User: What chemical problem does a binder face on Tetratricopeptide repeat protein 26 from Lepisosteidae? These are the sequences.

Target, possibly a single domain: MNQKARLAWELYLKMETSSESFSLLQLIANDCYKMGQFYYSAKAFDVLERLDPSPEYWEGKRGACVGIFQLILAGREPRETLREVLPLLRNTGNPQVEYIIRALRKWAKDNRVSL

Starting minibinder: MSAAEELKEELKSAGLDKALEIFEKYEERLKNAKSYEELRKIFNELLKSYVEYEEDPEAYVRGILSFLFFGFPLFGEFMRRNR

The two are predicted to dock like this:
Amino acid sequence: MNQKARLAWELYLKMETSSESFSLLQLIANDCYKMGQFYYSAKAFDVLERLDPSPEYWEGKRGACVGIFQLILAGREPRETLREVLPLLRNTGNPQVEYIIRALRKWAKDNRVSL
Amino acid sequence: MSAAEELKEELKSAGLDKALEIFEKYEERLKNAKSYEELRKIFNELLKSYVEYEEDPEAYVRGILSFLFFGFPLFGEFMRRNR
Repeated sequence: MNQKARLAWELYLKMETSSESFSLLQLIANDCYKMGQFYYSAKAFDVLERLDPSPEYWEGKRGACVGIFQLILAGREPRETLREVLPLLRNTGNPQVEYIIRALRKWAKDNRVSL
Repeated sequence: MSAAEELKEELKSAGLDKALEIFEKYEERLKNAKSYEELRKIFNELLKSYVEYEEDPEAYVRGILSFLFFGFPLFGEFMRRNR
């Protein structure tokens, strides 16, 4: 159930960049993570990381992206969501991404999913 | 329940014995870390050890994703305890 998360994200997109929009991003990133709304959490952490490069925002983005993968493995999230998630991870040279991509490729091959 | 206890329960329930063994090997160092940088270093050592130790491809996928998912709440708990 992500209607509140979607509405908060849409509000953010309409706002001009400011301290208020940054605070809304932090709220979206963290509260969506706690609620299991990992798609919006990942998108918010991605923007936060670009606005203020911090290891904490990367770790939040990584965790949220992995949360999406776990939902897909459980059949609770459409596999098509991977197309929006993988680009969020590709812009880093972090070795943890290599572990994630390797795991996803093994899963995709075994389940006949095109990445 | 702490993030560490949640992770161990998930690993046990999923039958991820090698992942659990690796986590238990590093758990005390993670709990006793004094900085965010030390936590990251220990966590990266844990991941490298697991990658080298896990031989089952299906277990590898689930174990890596479990570690990387729980890494964020584990670090969050550390940050709250220290500030």

Reply: The target's helices mix greasy side chains with charged and polar ones. A binder has to bury the former while leaving the latter a partner or access to water. The starting design has no reliable pose, so its contacts are unknown. Every structure here, and every change's effect, is inferred from computation rather than measured.

User: Changes always name binder residues. What does L47->Y + V51->Y do in the third helix?

Reply: It is predicted to be damaging relative to the start. The two larger aromatic side chains yield no dependable placement, so no contacts explain the decline.

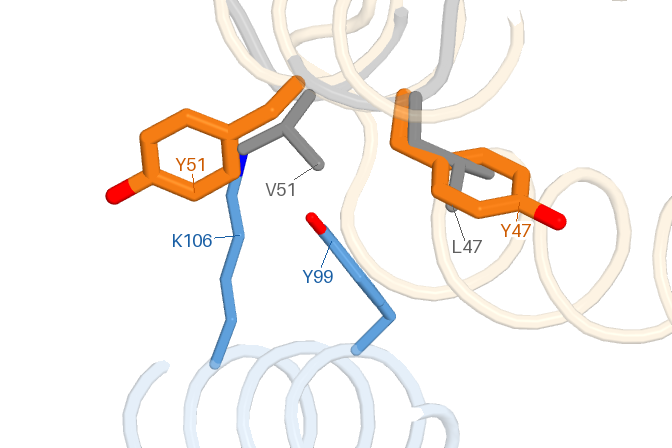
L47->Y + V51->Y near target Y99 and K106, with the old binder overlaid on the new pose; old side chains are gray, new ones orange and target residues blue. Here and below, any dashes link polar atoms that lie close in one sampled model; some don't hold up in repeat predictions, and the text doesn't count them.

User: And Y60->M + G71->D, in the fourth helix?

Reply: This pair is also predicted to be damaging, and the pose stays uncertain. Aspartate is a poor helix former, but so is the glycine it replaces, so the cause is unclear.

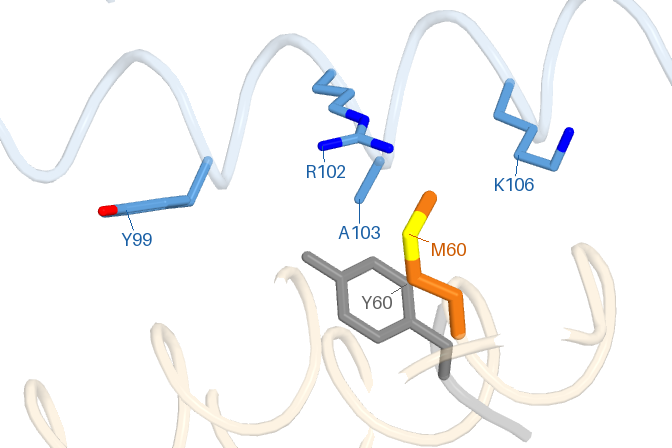
Y60->M with target Y99, R102, A103 and K106.

User: What about removing two rings from that helix with F69->L + F72->Q?

Reply: The prediction is a damaging effect. Aromatic surface is lost, though without a trustworthy pose there is no telling what it might cover.

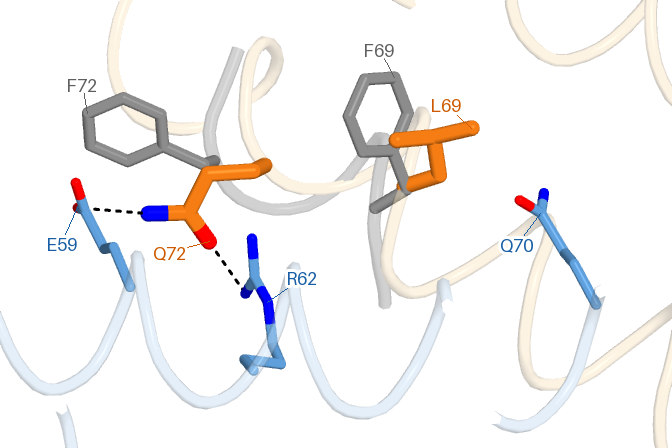
F69->L + F72->Q near target E59, R62 and Q70, with the old binder overlaid on the new pose.

User: L47->W + I64->A adds bulk to the third helix and trims the fourth. How does that fare?

Reply: The trade is predicted to be damaging, and the binder still has no settled position.

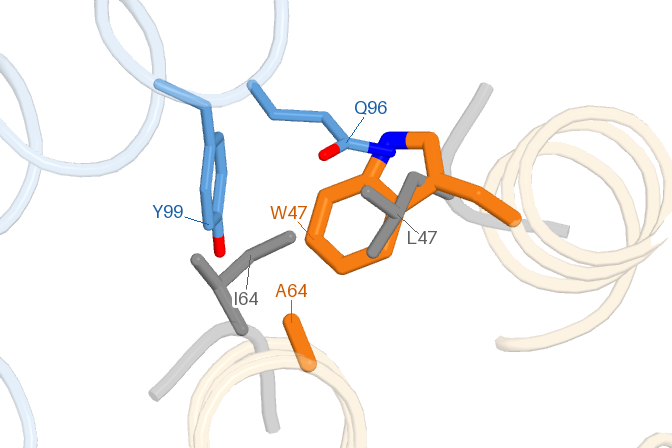
L47->W + I64->A with target Q96 and Y99.

User: How about Y36->M + L68->D, in those same two helices?

Reply: It too is predicted to be damaging. A charge in place of leucine would be costly if buried, but the pose is too doubtful to say.

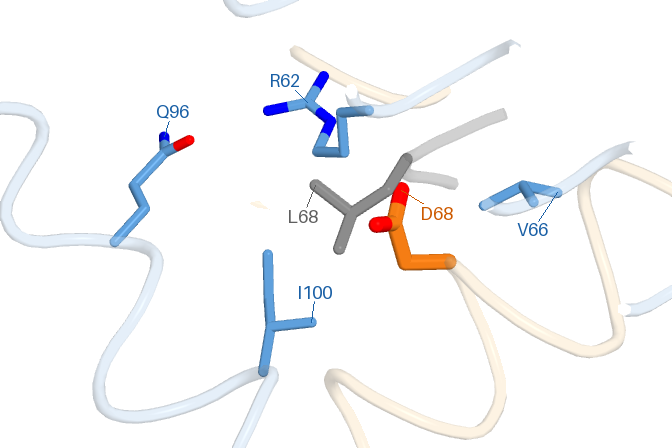
L68->D with target R62, V66, Q96 and I100.

User: What follows from E10->I in the first helix, in the design E10->I + L47->A?

Reply: A damaging result is predicted, again with no credible interface to explain it.

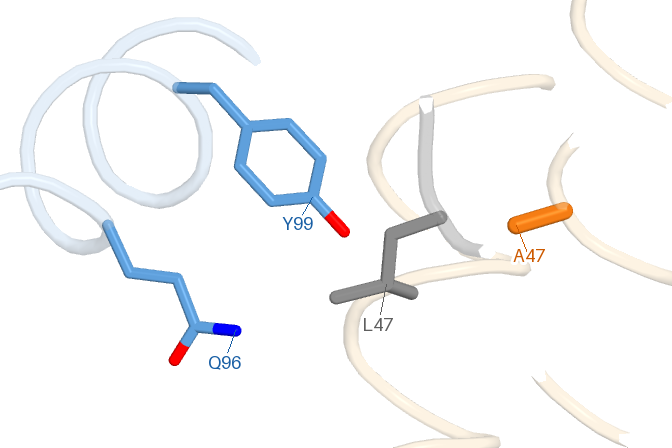
L47->A with target Q96 and Y99.

User: And L47->E + K48->H + Y60->F, across the third and fourth helices?

Reply: The trio is predicted to be damaging, and placement remains unresolved. Aromatic, small and acidic replacements for binder L47 have all fared worse, though always alongside other changes.

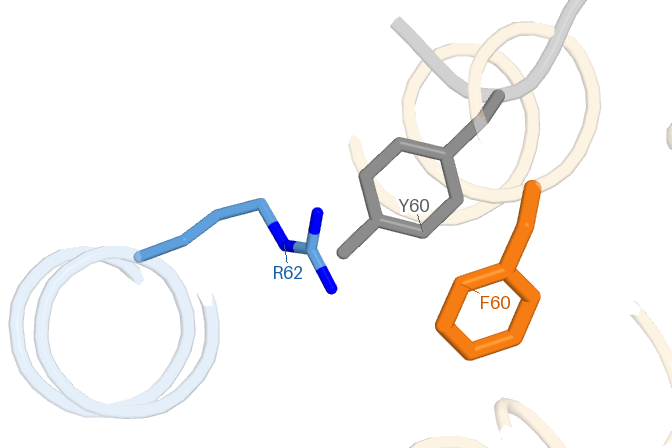
Y60->F near target R62, with the old binder overlaid on the new pose.

User: What does P57->S + L68->A do in the fourth helix?

Reply: It is predicted to be strongly advantageous and becomes the current lead, with a well-defined pose. Binder S57 hydrogen bonds to target K106 and D110. Binder A68 rests against target V66 and I100, with a backbone hydrogen bond to target R62. Serine supplies a hydroxyl that proline lacks, and alanine may let the helix sit closer, but this design cannot divide the credit.

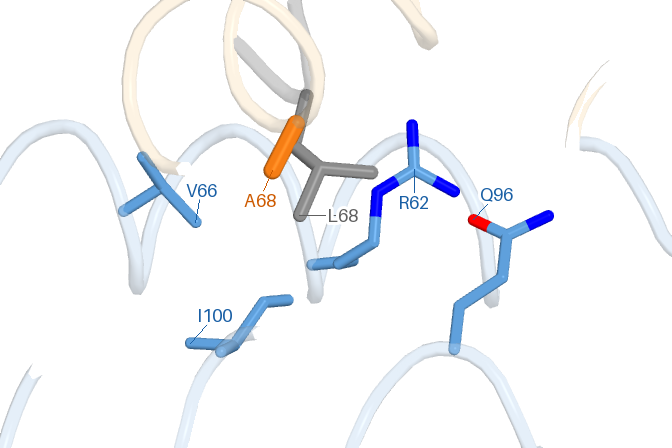
L68->A with target R62, V66, Q96 and I100.

User: In the current lead, binder R40 grazes target Q96, binder N44 hydrogen bonds to it, and binder R62 has no steady partner. What about R40->E + N44->F + R62->L?

Reply: This is predicted to be severely damaging, and the pose becomes unreliable. Phenylalanine may crowd target Q96, or removing two positive charges and adding a negative one may be responsible.

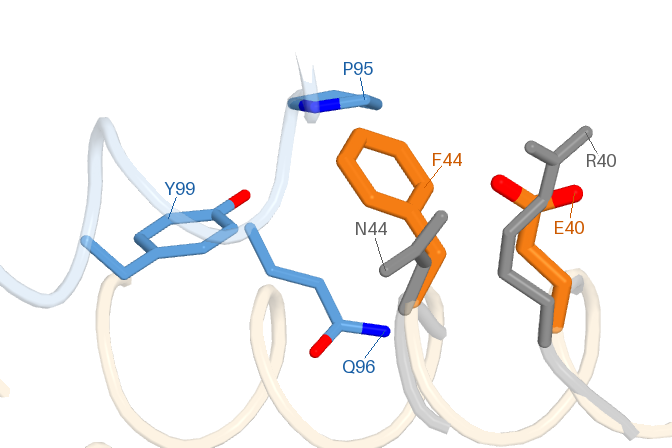
R40->E + N44->F, laid onto the earlier pose, with target P95, Q96 and Y99.

User: Binder F72 lies against target Y33, F45, E59 and G60, while R83, at the binder's tail, has no lasting contact. What does F72->R + R83->Q give?

Reply: A large advantage is predicted, making this the current lead. Binder R72 keeps contact with target Y33 and adds a hydrogen bond to target N30, while Q83 stays unengaged. Arginine probably suits this partly polar patch because its long stem can lie on a ring while its tip donates hydrogen bonds. Contacts shift elsewhere too, and neither change is isolated.

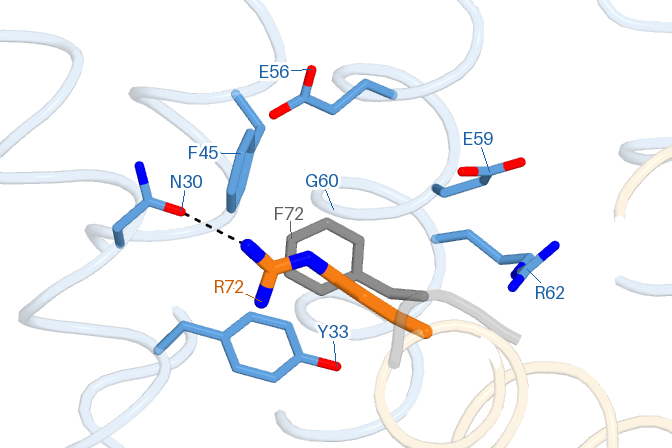
F72->R with target N30, Y33, F45, E56, E59, G60 and R62.

User: Binder Y26, in the second helix, has no steady target contact, and N44 hydrogen bonds to target Q96. Binder Y60 covers target R102 and A103 and hydrogen bonds to the backbone of target Y99. What about Y26->F + N44->A + Y60->A?

Reply: Together they are predicted to be highly advantageous, and this is now the current lead. Binder F26 stays off the interface, A44 nestles against target Q96, and A60 only brushes target A103 and K106. Binder Y36 regains an earlier contact with target P55, and binder F43 meets target R62 and Q96. Two hydrogen bonds disappear, so the gain may come from smaller side chains letting the helices settle better.

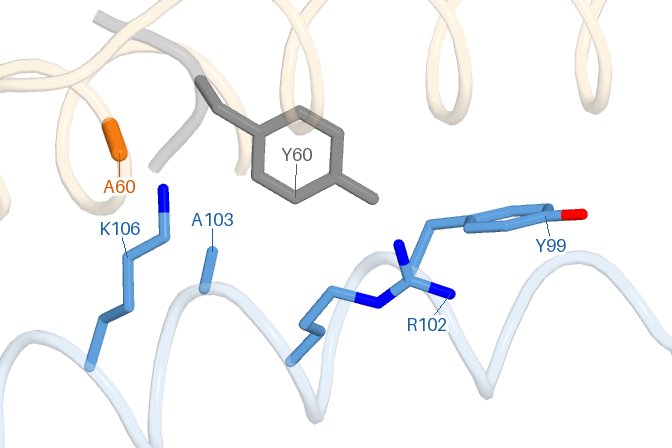
Y60->A with target Y99, R102, A103 and K106.

User: Binder V51 touches target Y99, R102 and A103, with a backbone hydrogen bond to K106. Binder L65 sits among target V66, F69, Q70 and L73. How does V51->I + L65->K fare?

Reply: Heavy damage is predicted, with no dependable pose left. The likeliest cause is lysine's charge entering a largely hydrophobic patch, although isoleucine's extra carbon could contribute.

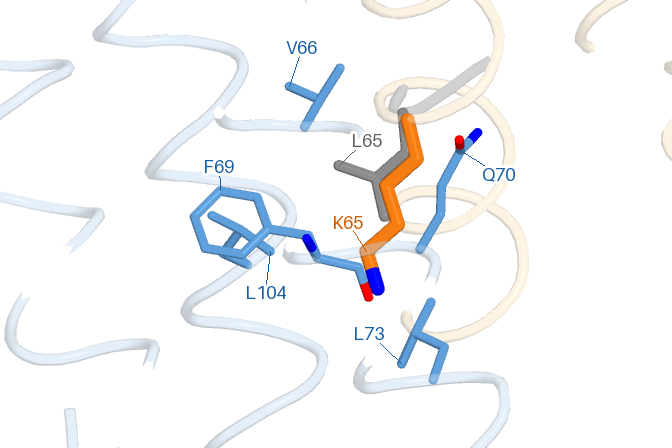
L65->K, laid onto the earlier pose, with target V66, F69, Q70, L73 and L104.

User: Binder R40 skims target N94 and Q96, binder E52 forms a salt bridge with target R102, and binder R62 leans on target L73. What about R40->Y + E52->D + R62->K?

Reply: It is predicted to be tolerated, about level with the current lead, which stays in place. Binder Y40 contacts target W58, P95 and Q96, hydrogen bonding to N94 and, through backbone, to Q96. Binder D52 keeps the salt bridge, but K62 hardly reaches target L73, and binder E58 loses its hydrogen bond to target W107. Gains and losses may cancel.

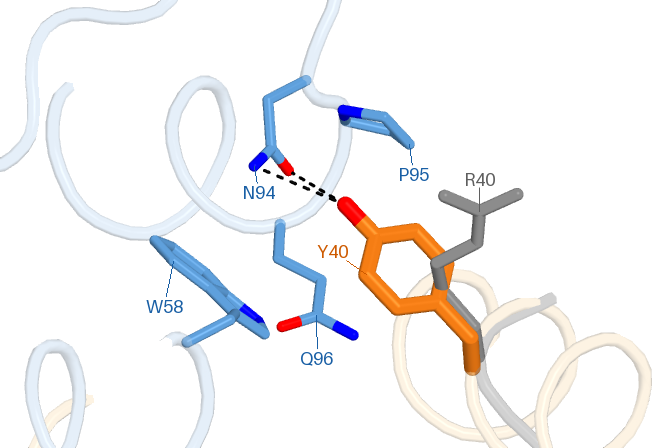
R40->Y with target W58, N94, P95 and Q96.

User: Binder I64 meets target I100 and A103. Binder A68 meets target R62, V66 and I100, with its backbone hydrogen bond to that arginine. And I64->V + A68->L?

Reply: The pair is predicted to be very damaging. Both positions keep their partners, so those contacts alone don't explain it. However, binder L47 loses target Y99, V51 loses target A103, and F43 loses target R62. Leucine may wedge the helices into a poorer fit, consistent with the earlier gain when position 68 shrinks, though the smaller valine could also matter.

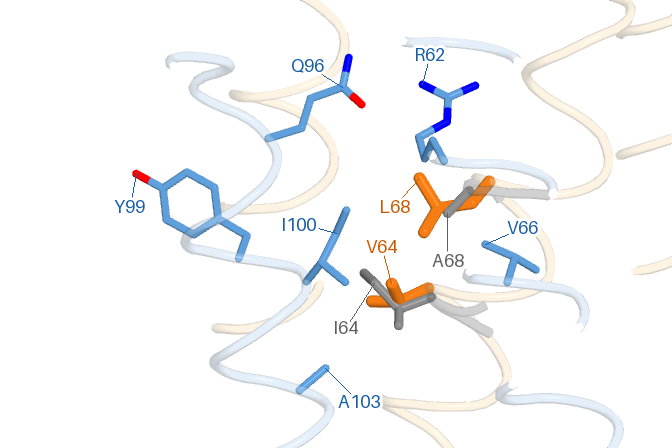
I64->V + A68->L with target R62, V66, Q96, Y99, I100 and A103.

User: Binder A14, in the first helix, has no steady partner. Binder S57 touches target K106 and hydrogen bonds to D110, and binder S66 grazes target Q70. What does A14->E + S57->P + S66->A do?

Reply: It is predicted to be damaging, though the pose survives. Binder E14 and A66 make no lasting contacts, and P57 only skims target K106. Losing the serine's hydrogen bond plausibly loosens this end, where the salt bridge from binder E52 to target R102 also disappears.

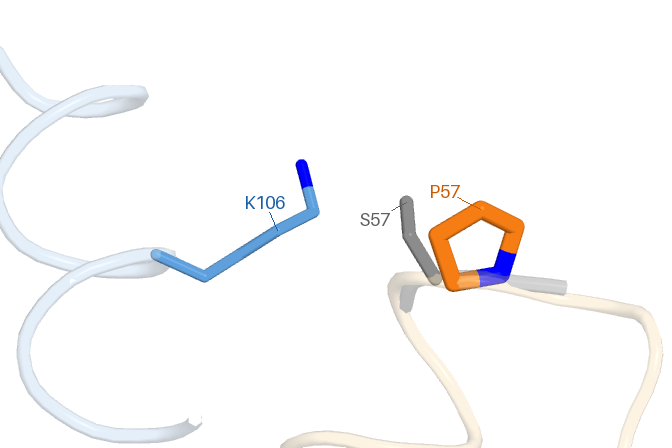
S57->P near target K106, with the old binder overlaid on the new pose.

User: Binder K48 lies along target Y99. Binder R72 hydrogen bonds to target N30 and rests on Y33, E59 and G60. What about K48->Y + R72->N?

Reply: The predicted effect is sharply damaging, and the placement turns uncertain. Asparagine probably lacks the reach to span that patch, although the tyrosine may share the blame.

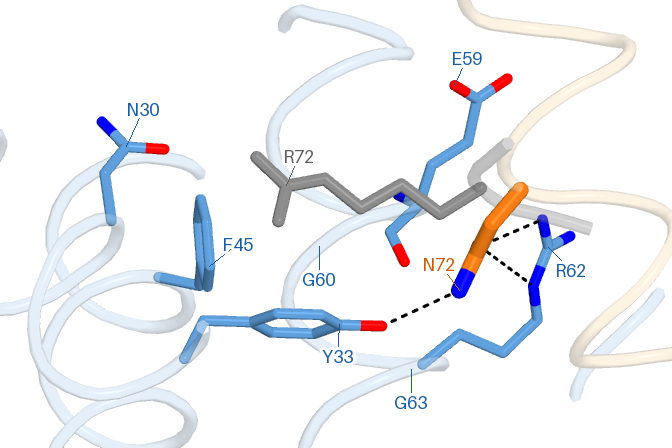
R72->N with target N30, Y33, F45, E59, G60, R62 and G63.

User: With those same starting contacts, and binder Q83 unengaged, how does K48->E + R72->Q + Q83->R fare?

Reply: This is likewise predicted to be severely damaging, without a reliable pose. Glutamine is longer than asparagine, yet still lacks arginine's reach and its positive charge near target E59. Both designs also replace binder K48, so its role cannot be separated.

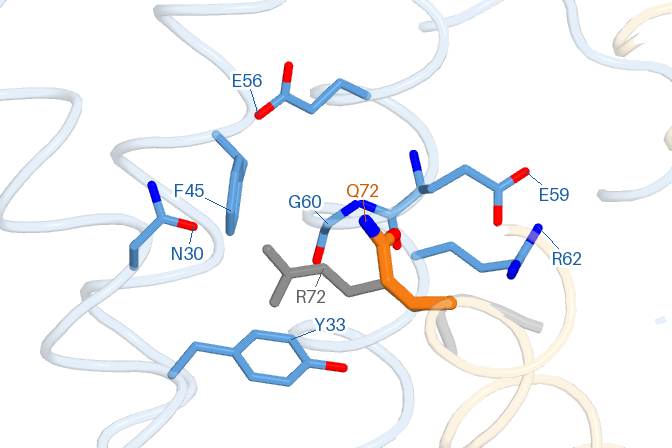
R72->Q, laid onto the earlier pose, with target N30, Y33, F45, E56, E59, G60 and R62.

User: Binder A60 brushes target A103 and K106, and binder R62 rests on target L73. What about A60->G + R62->H?

Reply: Major damage is predicted, and the pose is no longer dependable. Glycine may destabilize the fourth helix, and histidine may fit target L73 poorly. Such light contacts say little about which matters.

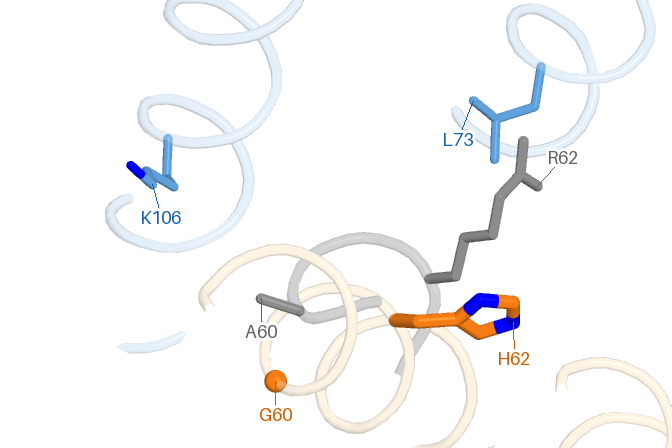
A60->G + R62->H with target L73 and K106.

User: Which design is best overall?

Reply: The current lead, carrying Y26->F + N44->A + P57->S + Y60->A + L68->A + F72->R + R83->Q. It is predicted to be far better than the start, with a well-defined interface.

Its sequence: MSAAEELKEELKSAGLDKALEIFEKFEERLKNAKSYEELRKIFAELLKSYVEYEEDSEAAVRGILSFAFFGRPLFGEFMRRNQ

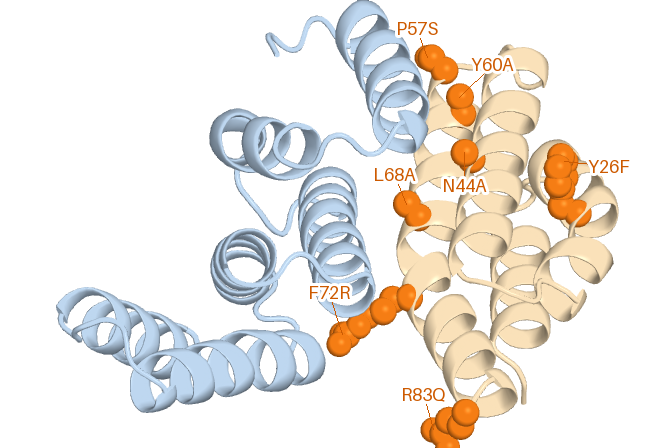
The whole final complex, with the target pale blue, the binder pale orange and side chains that differ from the start as orange spheres.

User: What does this target want from a binder?

Reply: The predictions favor a hydrophobic center on the binder's third and fourth helices. Binder L47, V51 and I64 cover the target's stretch from Y99 to A103, binder V61 meets target L104 and W107, and binder L65 fills the patch around target V66 and L73. Binder F69 lies against target Y33 and F38, with binder Y36 and F75 beside target P55.

Around that center, they favor polar partners: a long, positive side chain at binder 72 for target N30 and Y33, a hydroxyl at 57 for target D110, and an acid at 52 for target R102. Alanine is favored at binder 44, 60 and 68, apparently allowing a close fit, while 40 accepts arginine or tyrosine.

Since every design combines changes, the cautions are inferences too. The predictions argue against bulk at binder 44 or 68, charge at 65, short neutral side chains at 72, proline at 57 and glycine at 60.